Substitutions in a minibinder against a bacterial acetyltransferase

The target is a bacterial acetyltransferase of the isoleucine patch superfamily, and the sequence used here may be one domain of the protein. The site lies at its N-terminal end, a stretch of helices and connecting loops with many hydrophobic side chains.

Target sequence: MNNLINRIHFDGILYLTNRVVSRIPSHMIRLFFYRYCLGLTIGTNSSIFMDAWFDSKKNFNLGKNSVINQNCRLDNRGSITIGENVSISSEVCILTADHDLQSCDFTGRLRPVNIEDYVFIGTRAMILPGVTLGKGCAVAAGAVVTKSVPPFTIVAGVPAKPIGMRQTNLQYRLSYRRLFY

Starting binder, 72 residues: GEIELTPEELRDARKVLKKYAPGRLSPKAKKRAEKILDKPKFTKEEFAEFAILMMAMFSPELRELLDEDDED

The two are predicted to dock like this:
């Protein structure tokens, strides 16, 4: 036991959390480890489903009554902040790191992603670094969001463009009660 | 500092252990995990042991490493 504990300490808790904890079929136990092993901030009545991948310890804040569905990649090296009553569908990719293509040194950079309250993100959407998804906006499945989205705006496509508006009086509270995963 | 499980977290951890430890953890490892879960507060050392044992139920690679350690 003690020798194994020392070996895991040297191998990095981030890797083990991504490879092992993400597959535990209890969301309460997964969130317990995400909070204590990765230092993630996760609000009440929120869920992160199985097979999530985090690129960093800390730098992640999930508000209450929000859900992140299966198989999402959450590149929190540049910080990810997610509000309340946000629904993120399966296989969504949120990036906060890239390279400056105009830099002669190919400089790496980190830019935060902010997802405000009542946002919906459809299956397999990609959110690029530095984007703010405004309150109540919706991202269609498969969209690639390259620029910030105004509140209550529906965007779709590659690159994502406005295609409509949502109602502005969103007052629902998300509640997901699936016991296993 | 110490890490404390809520009553709900403790109950769910016990359910997971009961359901998934058979055939995945040795009897010695299962008993150790059960003993750690007898109280809601963990020392740093107990948390590390608990974390490894919980992860080992879901990682064949970690189970293999754990078995090698216990055999010595």
């Amino acid at each position: 036991m003690n020798n194994l504990i020392n070996r895991i300490h040297f191998d990095g808790i981030l890797y083990l959390t991504n490879r092992v904890v993400s597959r535990i079929p209890s969301h309460m136990i997964r969130l317990f480890f995400y909070r204590y092993c990765l230092g993630l901030t996760i609000g009440t009545n929120s869920s992160i489903f199985m097979d999530a991948w985090f690129d960093s310890k800390k730098n992640f804040n999930l508000g209450k009554n929000s859900v992140i569905n299966q198989n999402c990649r959450l590149d929190n090296r540049g910080s990810i902040t997610i509000g309340e009553n946000v629904s993120i569908s399966s296989e969504v990719c949120i990036l906060t790191a890239d390279h400056d293509l105009q830099s002669c040194d190919f400089t790496g950079r980190l830019r935060p992603v902010n997802i405000e309250d009542y946002v919906f993100i459809g299956t397999r959407a990609m959110i690029l670094p530095g984007v703010t998804l405004g309150k109540g906006c919706a991202v269609a499945a498969g969209a690639v969001v390259t620029k910030s989205v105004p509140p209550f705006t529906i965007v779709a496509g590659v690159p994502a463009k406005p295609i409509g508006m949502r109602q502005t009086n969103l007052q629902y509270r998300l509640s997901y009660r699936r016991l296993f995963y | 500092g110490e890490i404390e499980l809520t009553p709900e977290e403790l109950r769910d951890a016990r359910k997971v252990l009961k359901k998934y430890a058979p055939g995945r953890l040795s009897p010695k490892a299962k008993k150790r995990a059960e003993k750690i879960l007898d109280k809601p507060k963990f020392t740093k050392e107990e948390f590390a042991e608990f974390a490894i044992l919980m992860m080992a139920m879901f990682s064949p690679e970690l189970r293999e490493l754990l078995d090698e350690d216990d055999e010595d």

Nothing here is measured in the laboratory: every structure and every outcome comes from computation. Each mutant carries one substitution in the binder and is compared with the reference, the best design up to that point. The first reference is the starting binder, which the model cannot place on the target with confidence.

1. What does A48L do in the binder's third helix? Without a reliable pose, A48 has no known partners. The mutant is about as good a predicted binder as the reference, and it is set aside. Its placement is just as uncertain, so nothing can be said about what the larger side chain touches.

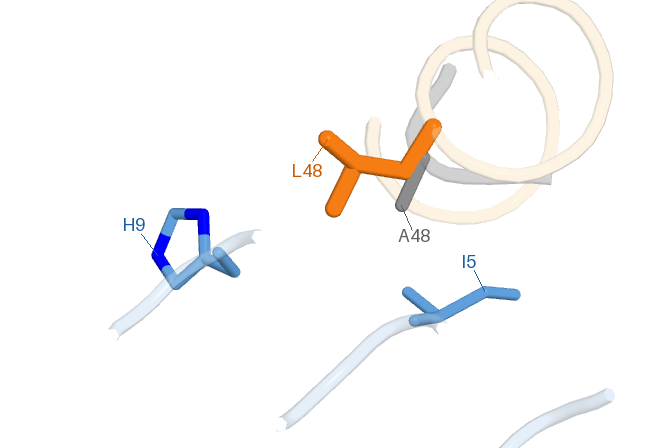
A48L near target I5 and H9, with the old side chain gray, the new one orange and target residues blue, as in all the close-ups. Only one of the repeated predictions is pictured each time, with dashes for its possible hydrogen bonds; a bond that most other predictions lack is treated as absent in the text.

2. How does F58N, further along the same helix, fare? The contacts of F58 are likewise unknown at this stage. The substitution gives a poorer predicted binder and is dropped. There is still no trustworthy pose to explain why, though trading an aromatic ring for a small polar amide may remove useful hydrophobic surface.

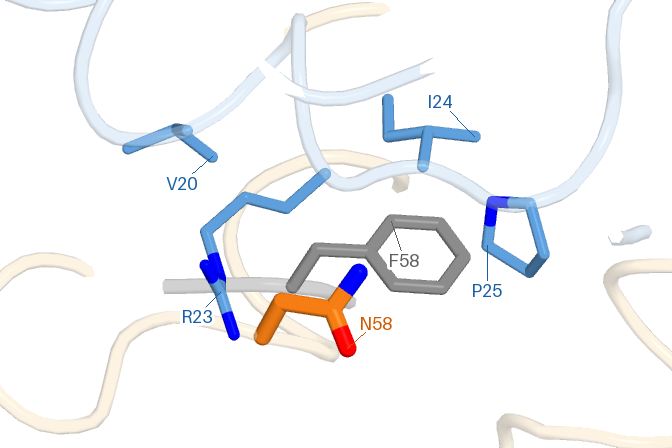
F58N with target V20, R23, I24 and P25.

3. What comes of reversing a charge with E45K? E45, also in the third helix, has no assignable contacts. This mutant is a better predicted binder and becomes the reference. The model now settles on a pose, in which K45 only grazes target N2. So faint a contact does not explain the gain; one possibility is that the new charge alters the electrostatics of this acidic binder.

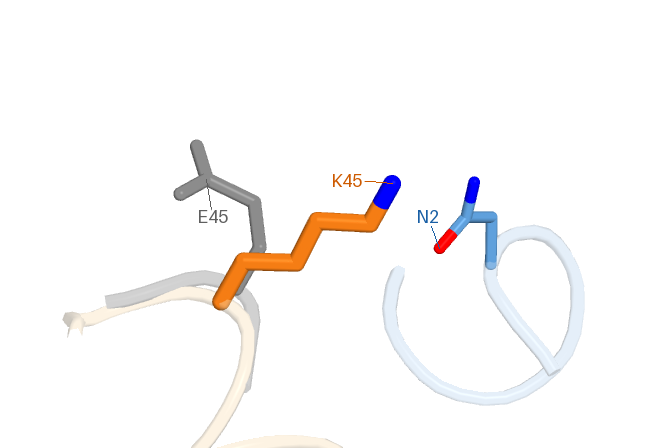
E45K beside target N2.

4. Can methionine stand in for phenylalanine in F50M? In the reference, binder F50 rests against target F32 and F33. The result is a poorer predicted binder, so F50 stays. The pose becomes uncertain again, which suggests that a flexible chain cannot match a flat, rigid ring against these aromatic residues.

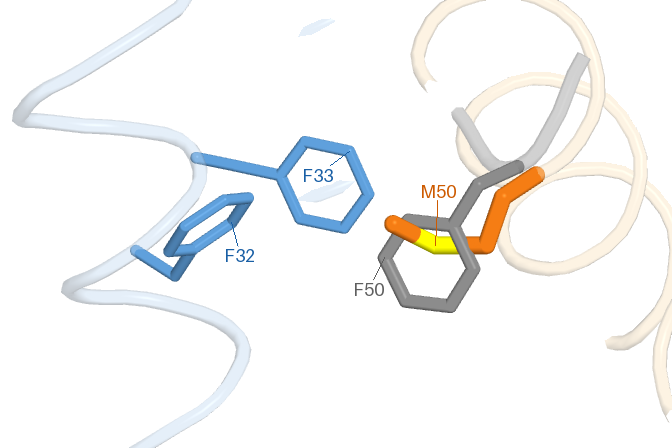
F50M with target F32 and F33.

5. What happens with D12T in the first helix? Binder D12 makes a hydrogen bond to target S26 and lies against M28. The mutant is neither a better nor a poorer predicted binder, and it is not kept. T12 lacks the hydrogen bond but contacts target M28 and I29, while binder F47 picks up target F33. The added nonpolar contact may offset the lost bond.

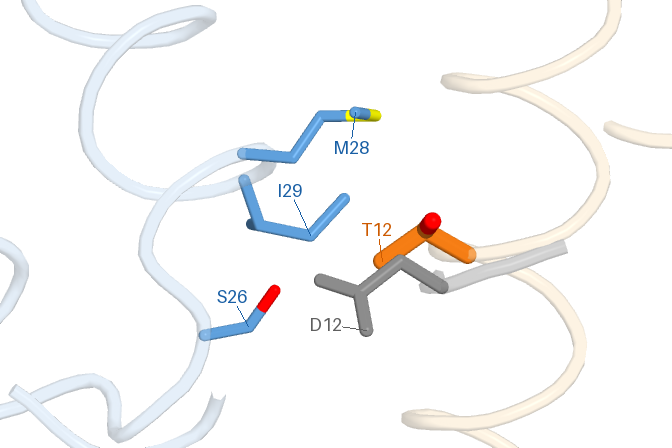
D12T among target S26, M28 and I29.

6. What is the effect of F58M? In the current pose, binder F58 sits against target I24 and P25. A poorer predicted binder results, and the substitution is discarded. The mutant cannot be docked with confidence. Since methionine fails here as asparagine does, hydrophobicity alone seems insufficient, and the ring's shape probably matters.

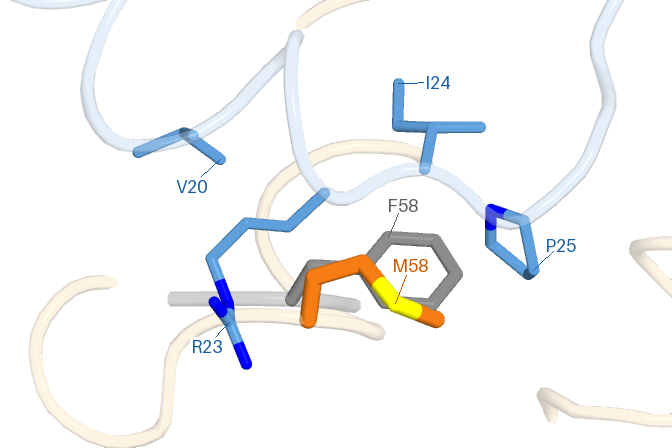
F58M with target V20, R23, I24 and P25.

7. How does lengthening a side chain with V16L play out? Binder V16, in the first helix, hardly reaches target S26. The mutant is a better predicted binder, and V16L joins E45K in the reference. L16 fits against target P25, S26 and I29. Its extra reach probably fills space that valine leaves open where this target loop meets the next helix.

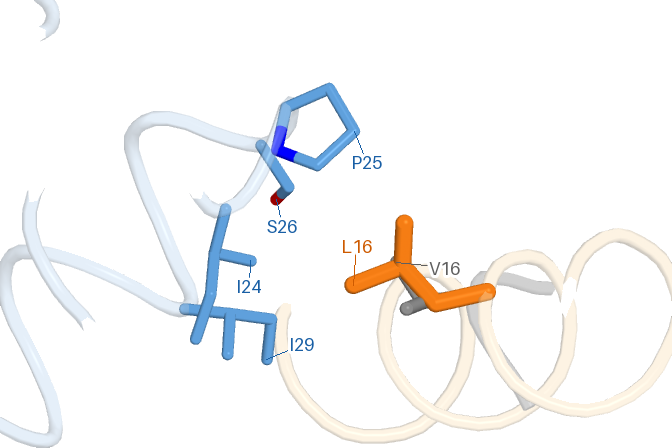
V16L with target I24, P25, S26 and I29.

8. What does moving a branch point do in L53I? Binder L53, in the third helix, contacts target M1. Isoleucine makes a poorer predicted binder, and leucine is retained. I53 has no consistent target partner. Elsewhere, binder M55 gains target L16 and binder E8 loses target M28. Branching next to the backbone may suit the helix less well and shift how the binder sits.

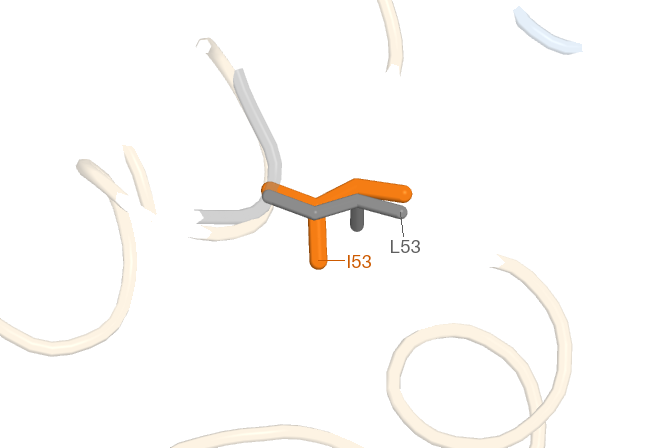
L53I, with the old binder laid onto the new pose and no target residue close enough to draw.

9. How does glutamine behave in F58Q? Binder F58 still covers target I24 and P25. This mutant is a far poorer predicted binder and is rejected. No dependable pose remains. Asparagine, methionine and glutamine all fall short of their references, consistent with a need for a broad ring against the target's isoleucine and proline.

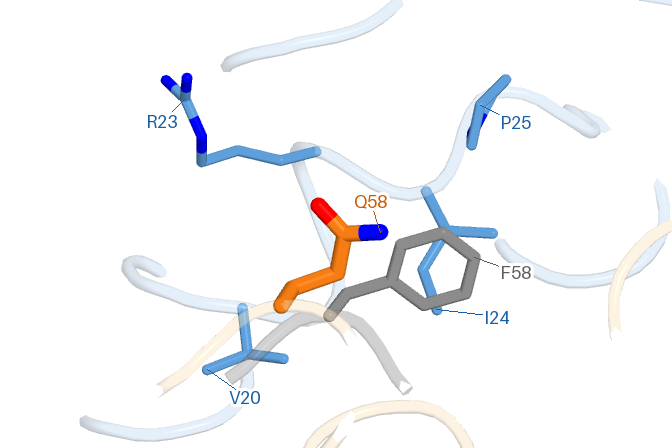
F58Q with target V20, R23, I24 and P25.

10. What follows from L62R in the fourth helix? Binder L62 only brushes target I8. The outcome is a far poorer predicted binder, so the reference stands. The model loses confidence in the placement. The leucine's slight contact hardly accounts for this, but a charge may be costly beside a hydrophobic surface, or L62 may support the binder's own fold.

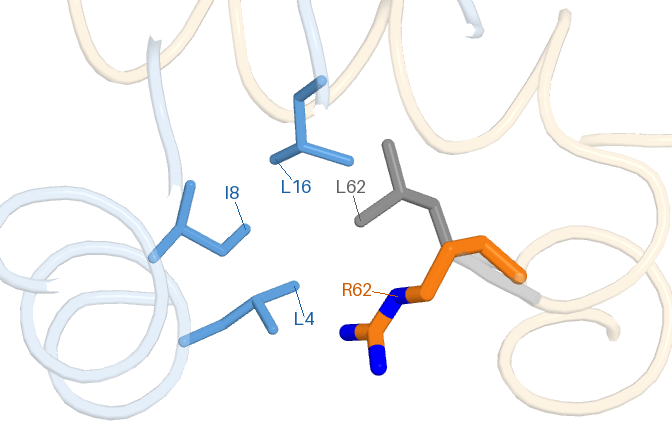
L62R near target L4, I8 and L16, with the mutant laid onto the earlier design's pose.

11. What does L5M do in the loop before the first helix? Binder L5 leans on target F32. The mutant is a far better predicted binder and takes over as the reference, now carrying L5M/V16L/E45K. M5 touches the same F32, which gains binder F42 as a partner and loses binder F50. The flexible methionine may let the side chains around that ring settle more favorably, although the contacts do not fully explain so large a gain.

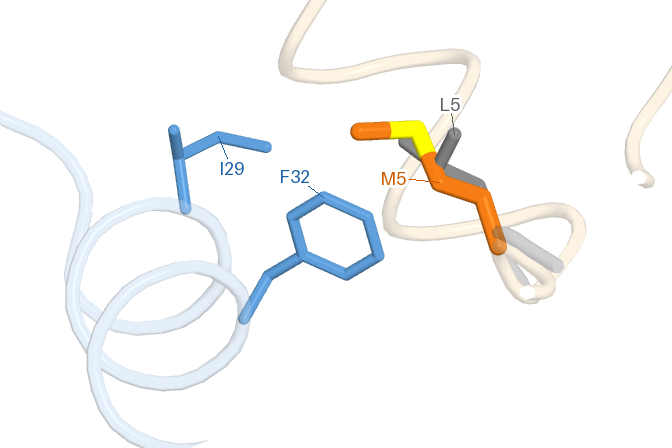
L5M with target I29 and F32.

12. How does L62K compare with this reference? Binder L62 now makes light contact with target L4 and I8. Lysine yields a far poorer predicted binder and is not adopted. K62 holds no steady target contact, and the interface rearranges. Binder F42, A48 and E49 lose target F32, I5 and M1, respectively. Binder A13 gains target I29, binder L16 gains target I24, and binder E4 forms a backbone hydrogen bond with target Y36. As with arginine, a positive charge in place of this leucine appears to unsettle the wider arrangement.

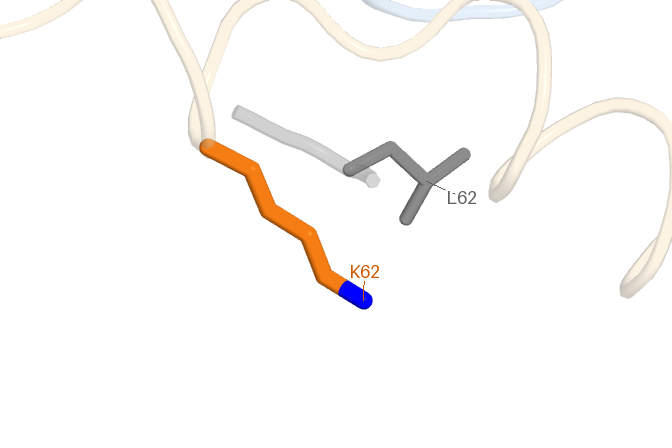
L62K, with the old binder laid onto the new pose and no target residue near enough to show.

13. What does a large aromatic side chain bring in E9W? Binder E9, in the first helix, lies against target F32 and forms a salt bridge with R35. The mutant is a far poorer predicted binder, so E9 remains. W9 still touches F32 but cannot make the salt bridge. Binder F42, F47 and A48 lose target F32, F33 and I5, respectively, while binder M55 gains F33. Both the missing charge pair and crowding by the indole could contribute.

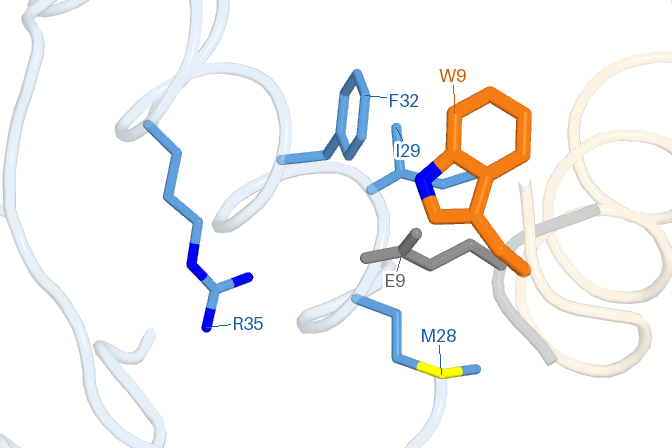
E9W with target M28, I29, F32 and R35.

14. How does D12M turn out? Binder D12 hydrogen-bonds to target S26 and contacts M28 and I29. As a predicted binder the mutant is about level with the reference, which is left unchanged. M12 rests on S26 and I29 without the hydrogen bond. Binder L16 loses target P25, and binder E2 gains a backbone hydrogen bond with target Y36. Taken with threonine, this suggests that the bond to S26 is replaceable.

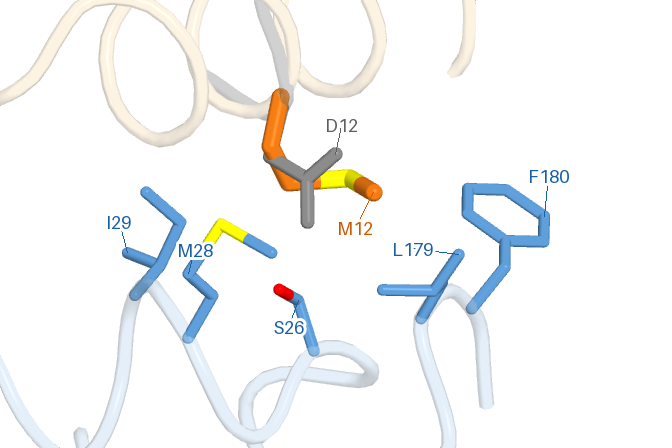
D12M with target S26, M28, I29, L179 and F180.

15. What does removing a charge with D72N do? D72, at the binder's C-terminus, scarcely touches target N3. The mutant is a comparable predicted binder and is not carried forward. N72 has no lasting target contact, so this end of the chain probably contributes little.

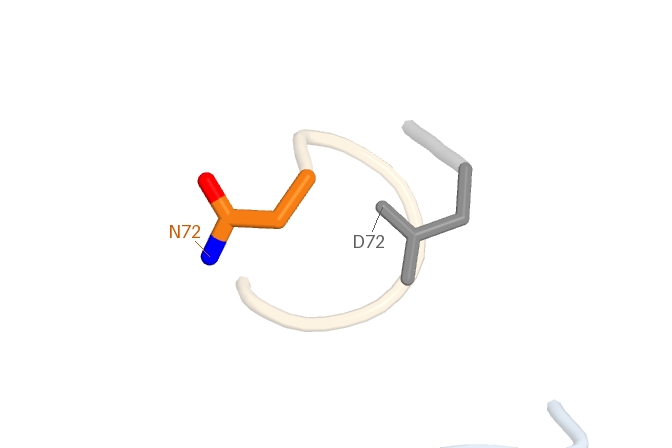
D72N, with the old binder laid onto the new pose and no target residue within drawing range.

The best design overall is L5M/V16L/E45K. It is a far better predicted binder than the starting sequence, and its interface is modelled with confidence.

Final binder: GEIEMTPEELRDARKLLKKYAPGRLSPKAKKRAEKILDKPKFTKKEFAEFAILMMAMFSPELRELLDEDDED

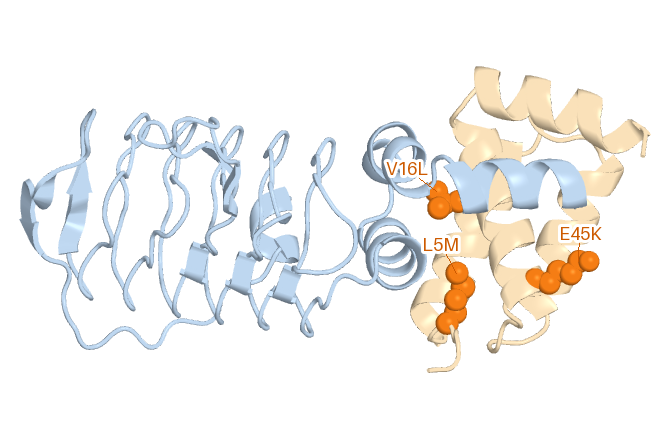
The whole final complex, with the target pale blue, the binder pale orange and the side chains that differ from the start as orange spheres.

So what does this target want from a binder? The predictions favor broad hydrophobic coverage. Target F32, F33 and Y36 are met by binder I3, M5, F42, F47, F50, A51 and M54, with methionine preferred to leucine at position 5 and phenylalanine to methionine at 50. Around the target's I24 to S26 loop, the favored residues are phenylalanine at binder position 58 and leucine at 16, with binder Y20 also on target P25 and M55 on neighboring V20 and V21. Target M1, L4, I5 and I8 are covered chiefly by binder A48, I52, L53, L65 and L66, and binder D69 hydrogen-bonds to the backbone there, though most of these positions are untested.

Among charged residues, the predictions favor keeping binder E9 opposite target R35, and lysine over glutamate at 45 for reasons the contacts leave open. Position 12 accepts aspartate, threonine or methionine, and position 72 aspartate or asparagine. The models argue against replacing the rings at 50 and 58 with flexible or polar chains, and against isoleucine at 53, tryptophan at 9 and a positive charge at 62.